Mutational analysis of a nanobody designed against a phage tail assembly chaperone

The target was a phage tail assembly chaperone of bacterial origin, or possibly one domain of it: MSLSKDQIFAAEDTGLLKVHVPEWNGDVYIRVMSVGERDAYENEWQRKKDTGVDDFRTKFLVRCLVDENGVRLFDNGDVAKLATKSARVMNRLWMAAMEHNSLSDTSIEELAKNSDPGPQAGHS

The starting nanobody, numbered sequentially like the target, was: QLQLVESGGGLVQAGGSLRLSCTASGSTYFMGWFRQGPGKEREFVAYILVDTGATYYADSVKGRFTISRDNAKNTLYLQMNSLKSEDTAVYYCAAIPKDRPSSLVWGKGTRVTVSS

The two are predicted to dock like this:
Amino acid sequence: MSLSKDQIFAAEDTGLLKVHVPEWNGDVYIRVMSVGERDAYENEWQRKKDTGVDDFRTKFLVRCLVDENGVRLFDNGDVAKLATKSARVMNRLWMAAMEHNSLSDTSIEELAKNSDPGPQAGHS
Amino acid sequence: QLQLVESGGGLVQAGGSLRLSCTASGSTYFMGWFRQGPGKEREFVAYILVDTGATYYADSVKGRFTISRDNAKNTLYLQMNSLKSEDTAVYYCAAIPKDRPSSLVWGKGTRVTVSS
């Protein structure tokens, strides 16, 4: 059955990843950026030749951290303040956000695992 | 597209040392090592920010592993000393390409087995 335009726009094609943050005594959620948001983020990055600090983790996170309803918790003006938070927590959140957003860049080894989830990635 | 090629894995006795290498085919902002042990989830090991040289290590490897990078060769290294059986894993190189900064690219992995 062929999808209509309205069906495509109405379809939920991403989910939120819930992450418990014991250090902050609560949960945050990670969303997947839309193709338009990802394009805008990458275009902004290419224009930043003279930045003295490459805060790529925090810049990625302000776009992806949301509440349980998918509403962004931070805007781009919050990057500097978020960069003051614990590197341990921010790295953990950043890795989760990258994985949740970047799983479409699956390696050849990961593709082999999907056909057989056995113990050996190199063979299977 | 960016390609990452790991090498240097092998069988080593506990307490021994091993050095992993990862060569990137292009420019990167970030390079790091992750590992997946038998029956475990993939976990972070260490990373380096290419432009600043800043490094970060997982607590489980601090003081034993050293990450470094040869900028001229686009090559990342992981020097692993005082190896333990729990370090047995497939070690994956990962990088953020400069031309695709929202992507994390993975290598094929190199197997490290630490025997008692």
């Amino acid at each position: 059955m062929s999808l209509s335009k309205d069906q495509i726009f109405a379809a939920e094609d991403t989910g939120l990843l819930k992450v418990h943050v014991p250090e902050w005594n609560g949960d945050v959620y990670i969303r997947v950026m839309s193709v338009g948001e990802r394009d805008a983020y990458e275009n902004e990055w290419q224009r930043k030749k003279d930045t003295g600090v490459d805060d790529f983790r925090t810049k990625f996170l302000v776009r992806c951290l949301v509440d349980e309803n998918g509403v962004r918790l931070f805007d781009n003006g919050d990057v500097a303040k978020l960069a003051t938070k614990s590197a341990r927590v921010m790295n953990r959140l950043w890795m989760a956000a990258m994985e949740h957003n970047s799983l479409s860049d699956t390696s050849i080894e990961e593709l082999a695992k999907n056909s057989d989830p056995g113990p050996q990635a190199g063979h299977s | 597209q960016l390609q990452l090629v790991e090498s240097g894995g092998g069988l080593v006795q506990a307490g021994g040392s091993l050095r992993l290498s990862c060569t990137a085919s292009g420019s990167t902002y970030f390079m790091g090592w992750f590992r997946q042990g038998p029956g475990k989830e993939r976990e972070f090991v260490a990373y380096i920010l290419v432009d600043t040289g800043a490094t970060y290590y997982a607590d489980s490897v601090k003081g034993r592993f050293t990450i470094s990078r040869d900028n001229a060769k686009n090559t990342l290294y992981l020097q692993m000393n005082s190896l333990k059986s729990e370090d047995t894993a497939v070690y994956y190189c990962a990088a953020i390409p400069k031309d695709r900064p929202s992507s994390l690219v993975w290598g094929k992995g190199t197997r490290v087995t630490v025997s008692s």

Every structure and binding outcome described here was computed, and none was measured.

Relative to the starting design, which served as the first baseline, the binder mutations Y29→D + R100→G were predicted to disfavor complex formation. They replaced an aromatic ring in CDR1 with an acid and removed a basic side chain from CDR3. Neither design could be placed reliably on the target, so no contact explained the decline.

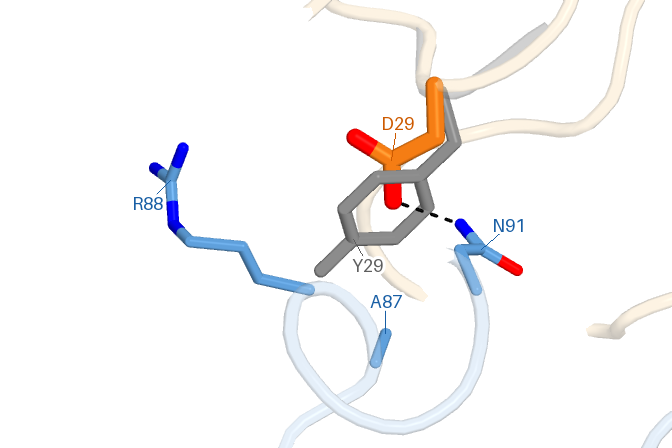
Binder Y29→D near target A87, R88 and N91, with the old binder laid onto the new pose (old side chain gray, new orange, target residues blue). Throughout, dashed lines are the polar contacts of just the one model drawn; some don't hold up in repeat predictions, and the text doesn't count them.

With R100→N alone, the nanobody was predicted to bind more loosely. A short, neutral amide took the place of the long, charged CDR3 side chain, but the binding mode remained undefined and the cause unclear.

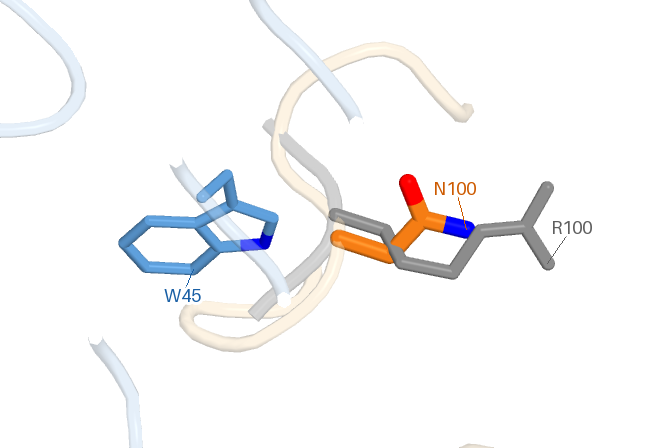
Binder R100→N near target W45, with the old binder laid onto the new pose.

Y56→F + L104→S in the binder was expected to lower affinity. The pair removed a hydroxyl beside CDR2 and made a hydrophobic CDR3 position small and polar. No credible complex emerged, and the two effects could not be separated.

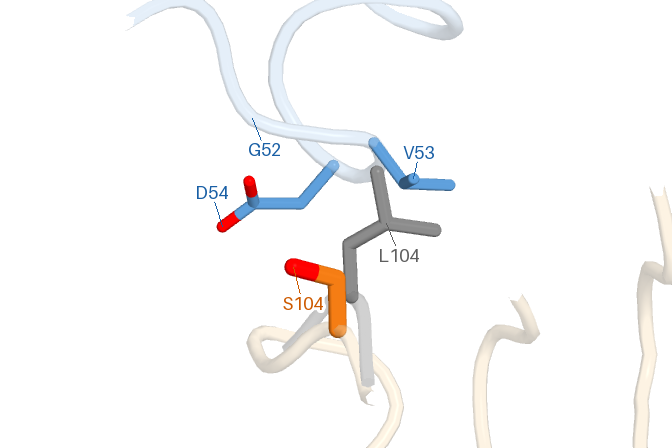
Binder L104→S near target G52, V53 and D54, with the old binder laid onto the new pose.

The I96→W variant gave roughly equal predicted affinity. A bulky indole at the base of CDR3 left the binder's placement uncertain, and the starting design remained the baseline.

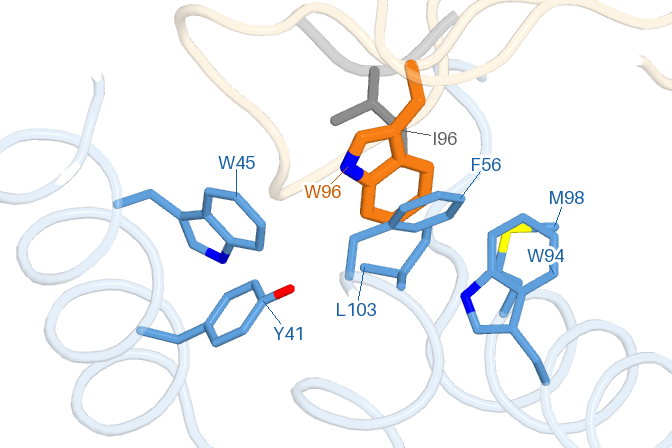
Binder I96→W with target Y41, W45, F56, W94, M98 and L103.

In silico, the affinity of the I96→M + R100→N variant declined relative to the baseline. Again there were no dependable contacts to interpret. Because R100→N had been unfavorable alone, the flexible methionine was not necessarily responsible.

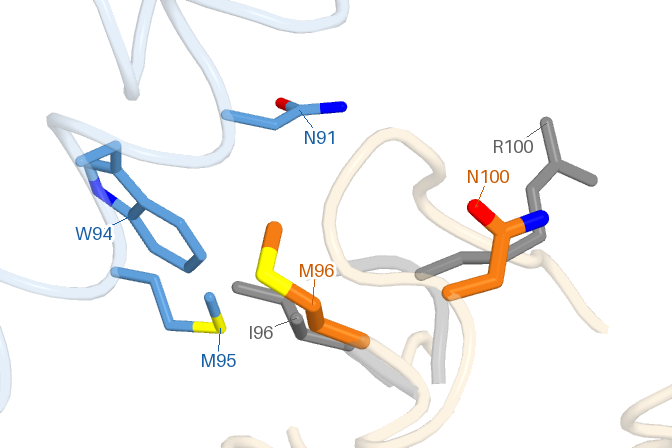
Binder I96→M + R100→N near target N91, W94 and M95, with the old binder laid onto the new pose.

Relative to the baseline, Y29→F + Y47→N was predicted to favor complex formation, and a well-defined interface appeared for the first time. Binder F29 rested against target W45 and F56, an aromatic patch suited to a nonpolar ring. Binder N47, at the edge of CDR2, formed a hydrogen bond with target N91, as a small amide readily can. Either mutation might have driven the gain, and both were carried forward.

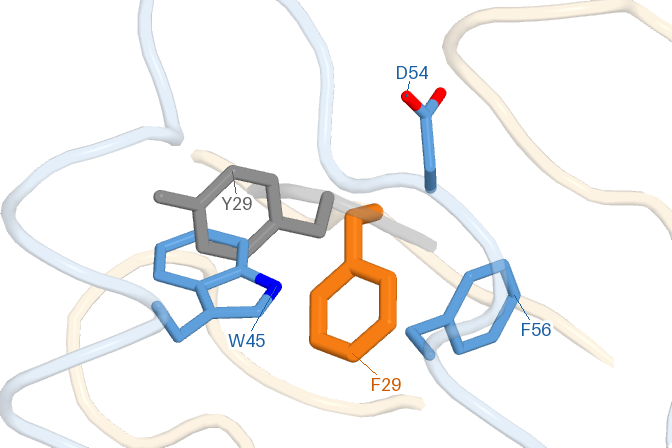
Binder Y29→F with target W45, D54 and F56.

With S102→E in CDR3, the binder was predicted to bind far more loosely. The serine had nestled against target R38, Y41 and E42, hydrogen bonding to R38 and E42 and also engaging R38 through a backbone hydrogen bond. With glutamate, the defined pose was lost. Although an acid might have paired with R38, it was probably too long for this site and repelled by E42.

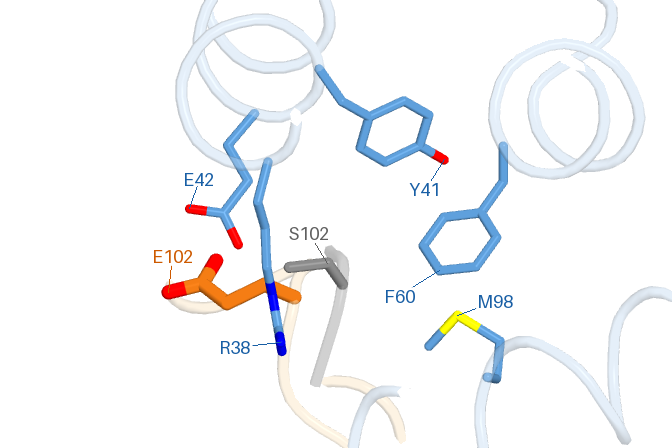
Binder S102→E near target R38, Y41, E42, F60 and M98, with the variant laid onto the earlier pose.

I96→Y in the binder was expected to lower affinity sharply. Isoleucine had lain against target W94 and M98, whereas tyrosine yielded no reliable complex. A large ring may have crowded this hydrophobic contact. Tryptophan had been neutral here earlier, but in a design with no established interface to disrupt.

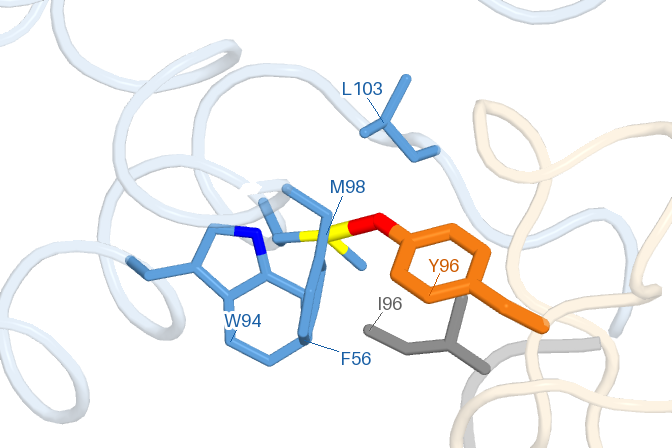
Binder I96→Y with target F56, W94, M98 and L103.

The F29→Y reversion gave a large loss of predicted affinity. Restoring a single hydroxyl to the ring that had contacted target W45 and F56 left the binder without a settled pose, possibly because a polar group was costly to bury there. This variant differed from the start only by Y47→N, so N47 had evidently been insufficient without F29.

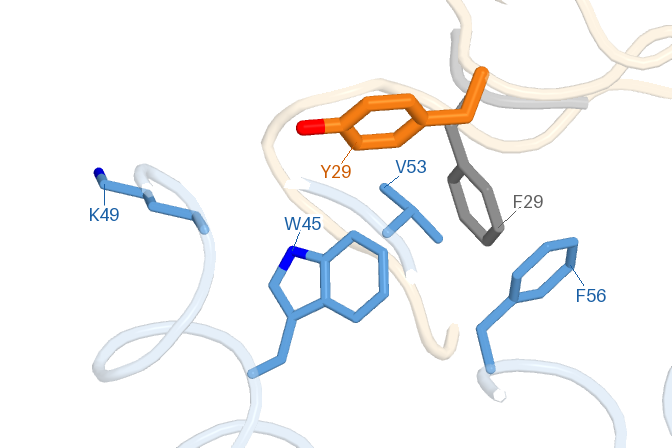
Binder F29→Y with target W45, K49, V53 and F56.

In silico, the affinity of the I96→Y + L104→T variant fell far below the baseline. Binder I96 had contacted target W94 and M98, while binder L104 had leaned on M98 and made a backbone hydrogen bond to target S102. The variant could not be positioned with confidence. Since I96→Y alone had been highly damaging, the contribution of threonine was unresolved.

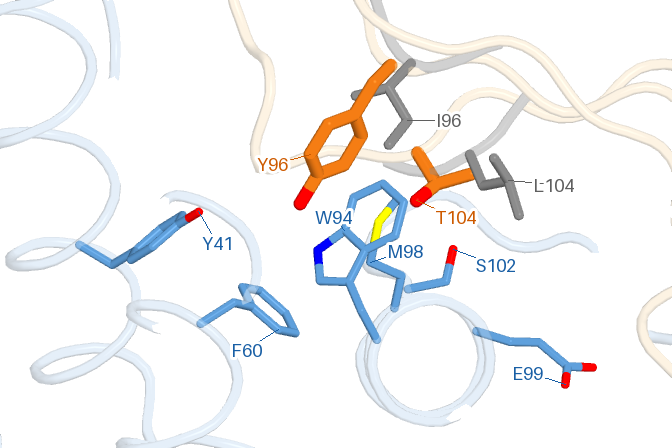
Binder I96→Y + L104→T with target Y41, F60, W94, M98, E99 and S102.

Relative to the baseline, F29→S + K98→R was predicted to disfavor complex formation. Binder F29 had covered target W45 and F56, whereas K98 in CDR3 had only grazed target W45 and Q46. The variant had no trustworthy pose. Loss of the aromatic ring was a plausible cause, although the double mutation could not establish this.

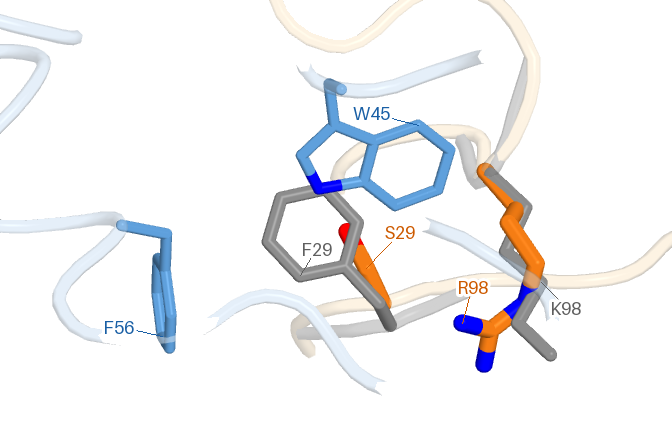
Binder F29→S + K98→R near target W45 and F56, with the variant laid onto the earlier pose.

With L104→V, the binder was predicted to hold the target more loosely. The leucine's contacts with target M98 and S102 gave way to an uncertain binding mode. Valine is also hydrophobic, but it is shorter and branches nearer the backbone, which suggested that reach and shape mattered here. The baseline therefore remained Y29→F + Y47→N.

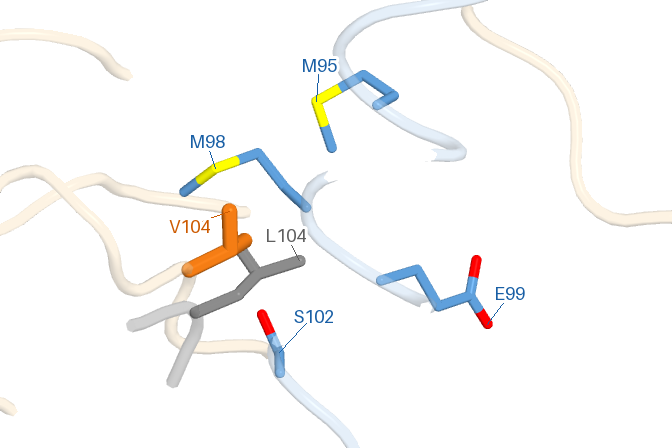
Binder L104→V with target M95, M98, E99 and S102.

K98→R alone in the binder was expected to raise affinity, and it joined the baseline. Where lysine had made only glancing contact, R98 formed a backbone hydrogen bond to target W45, and the binder shifted on the target. As the charge was unchanged, arginine may have helped by altering how the loop was seated. The result also pointed to F29→S as the harmful member of the earlier pair.

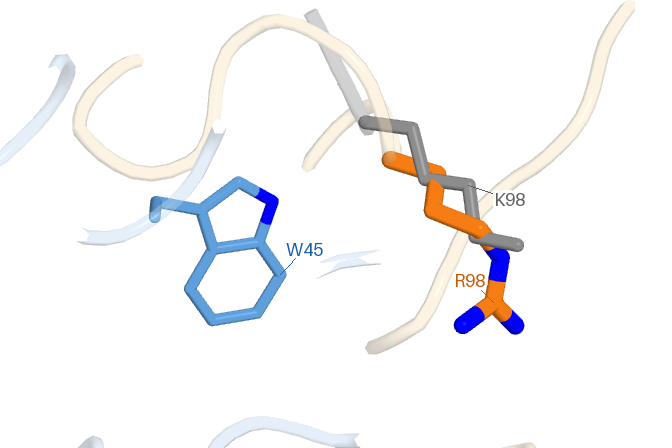
Binder K98→R with target W45.

The F29→Y variant, made on this new baseline, gave a loss of predicted affinity. Binder F29 had by then reached target W94 as well as W45 and F56, and tyrosine kept only the latter two. The pose moved, and binder L49 also lost contact with W94. A new hydrogen bond from binder S103 to target R38 apparently did not compensate for the lost hydrophobic packing, and phenylalanine was retained.

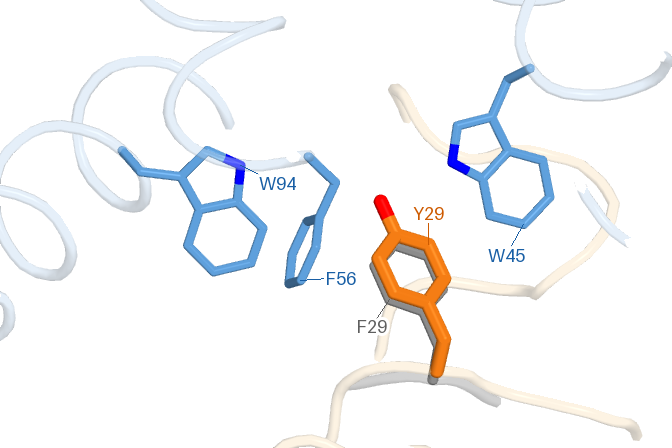
Binder F29→Y with target W45, F56 and W94.

In silico, the affinity of the N47→Y + D99→G variant declined steeply. Binder N47 had hydrogen bonded to target N91, and binder D99 had made a backbone hydrogen bond to target Q46, but no convincing complex remained after mutation. Tyrosine may have been too bulky beside N91, and glycine may have loosened CDR3. Neither effect was isolated.

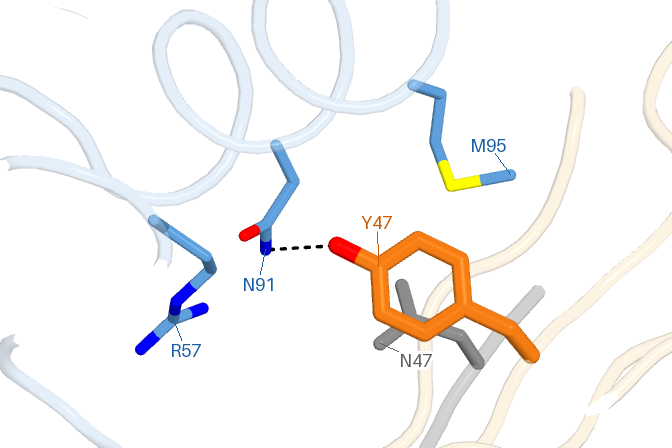
Binder N47→Y with target R57, N91 and M95.

Relative to the baseline, F30→V in CDR1 was predicted to favor complex formation strongly, and it was kept. Phenylalanine had touched target W94 and M95, whereas valine touched only W94. The binder, however, settled into a new position in which its F34 met target E99, its N47 packed against target M95, and its S102 gained a backbone hydrogen bond to target E42. The smaller side chain probably allowed a closer fit across the wider interface.

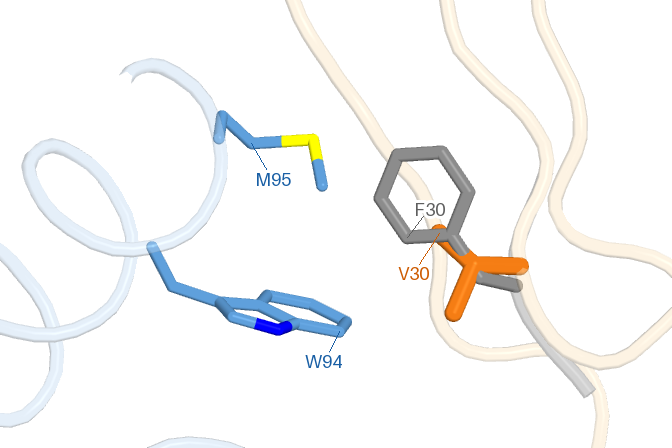
Binder F30→V with target W94 and M95.

The best design thus carried Y29→F + F30→V + Y47→N + K98→R, had a confidently modelled interface, and was predicted to bind far better than the start. Its sequence was: QLQLVESGGGLVQAGGSLRLSCTASGSTFVMGWFRQGPGKEREFVANILVDTGATYYADSVKGRFTISRDNAKNTLYLQMNSLKSEDTAVYYCAAIPRDRPSSLVWGKGTRVTVSS

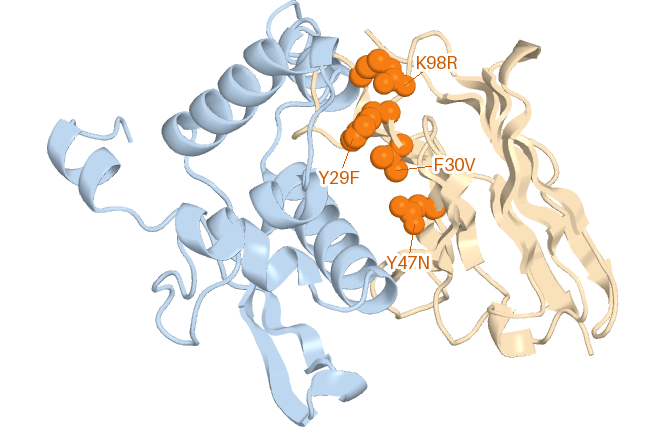
The final complex, with the target pale blue, the binder pale orange and the side chains that differ from the start as orange spheres.

Overall, the predictions favored well-fitted nonpolar side chains over the target's aromatic and methionine surface. Binder position 29 preferred phenylalanine against target W45 and F56, and position 30 preferred a compact valine against target W94, which binder L49 also contacted. Isoleucine at 96 suited target W94 and M98, and leucine at 104 suited target M98 and E99. Binder F34, F44, P101 and W106 extended the packing, although they were never varied.

At the polar sites, the models favored small hydrogen-bonding residues, with binder N47 facing target N91 and binder S102 facing target R38 and E42. They also preferred arginine to lysine at binder position 98, beside target W45. Binder Y56 hydrogen bonded to target R57, and binder D59 formed a salt bridge with target R88 despite lying near the like charge of target E23, but neither was tested alone. The changes the predictions argued against were a ring hydroxyl at binder position 29, tyrosine at 96, glutamate at 102 and a shorter side chain at 104, along with, less certainly, serine at 29 and a return to tyrosine at 47.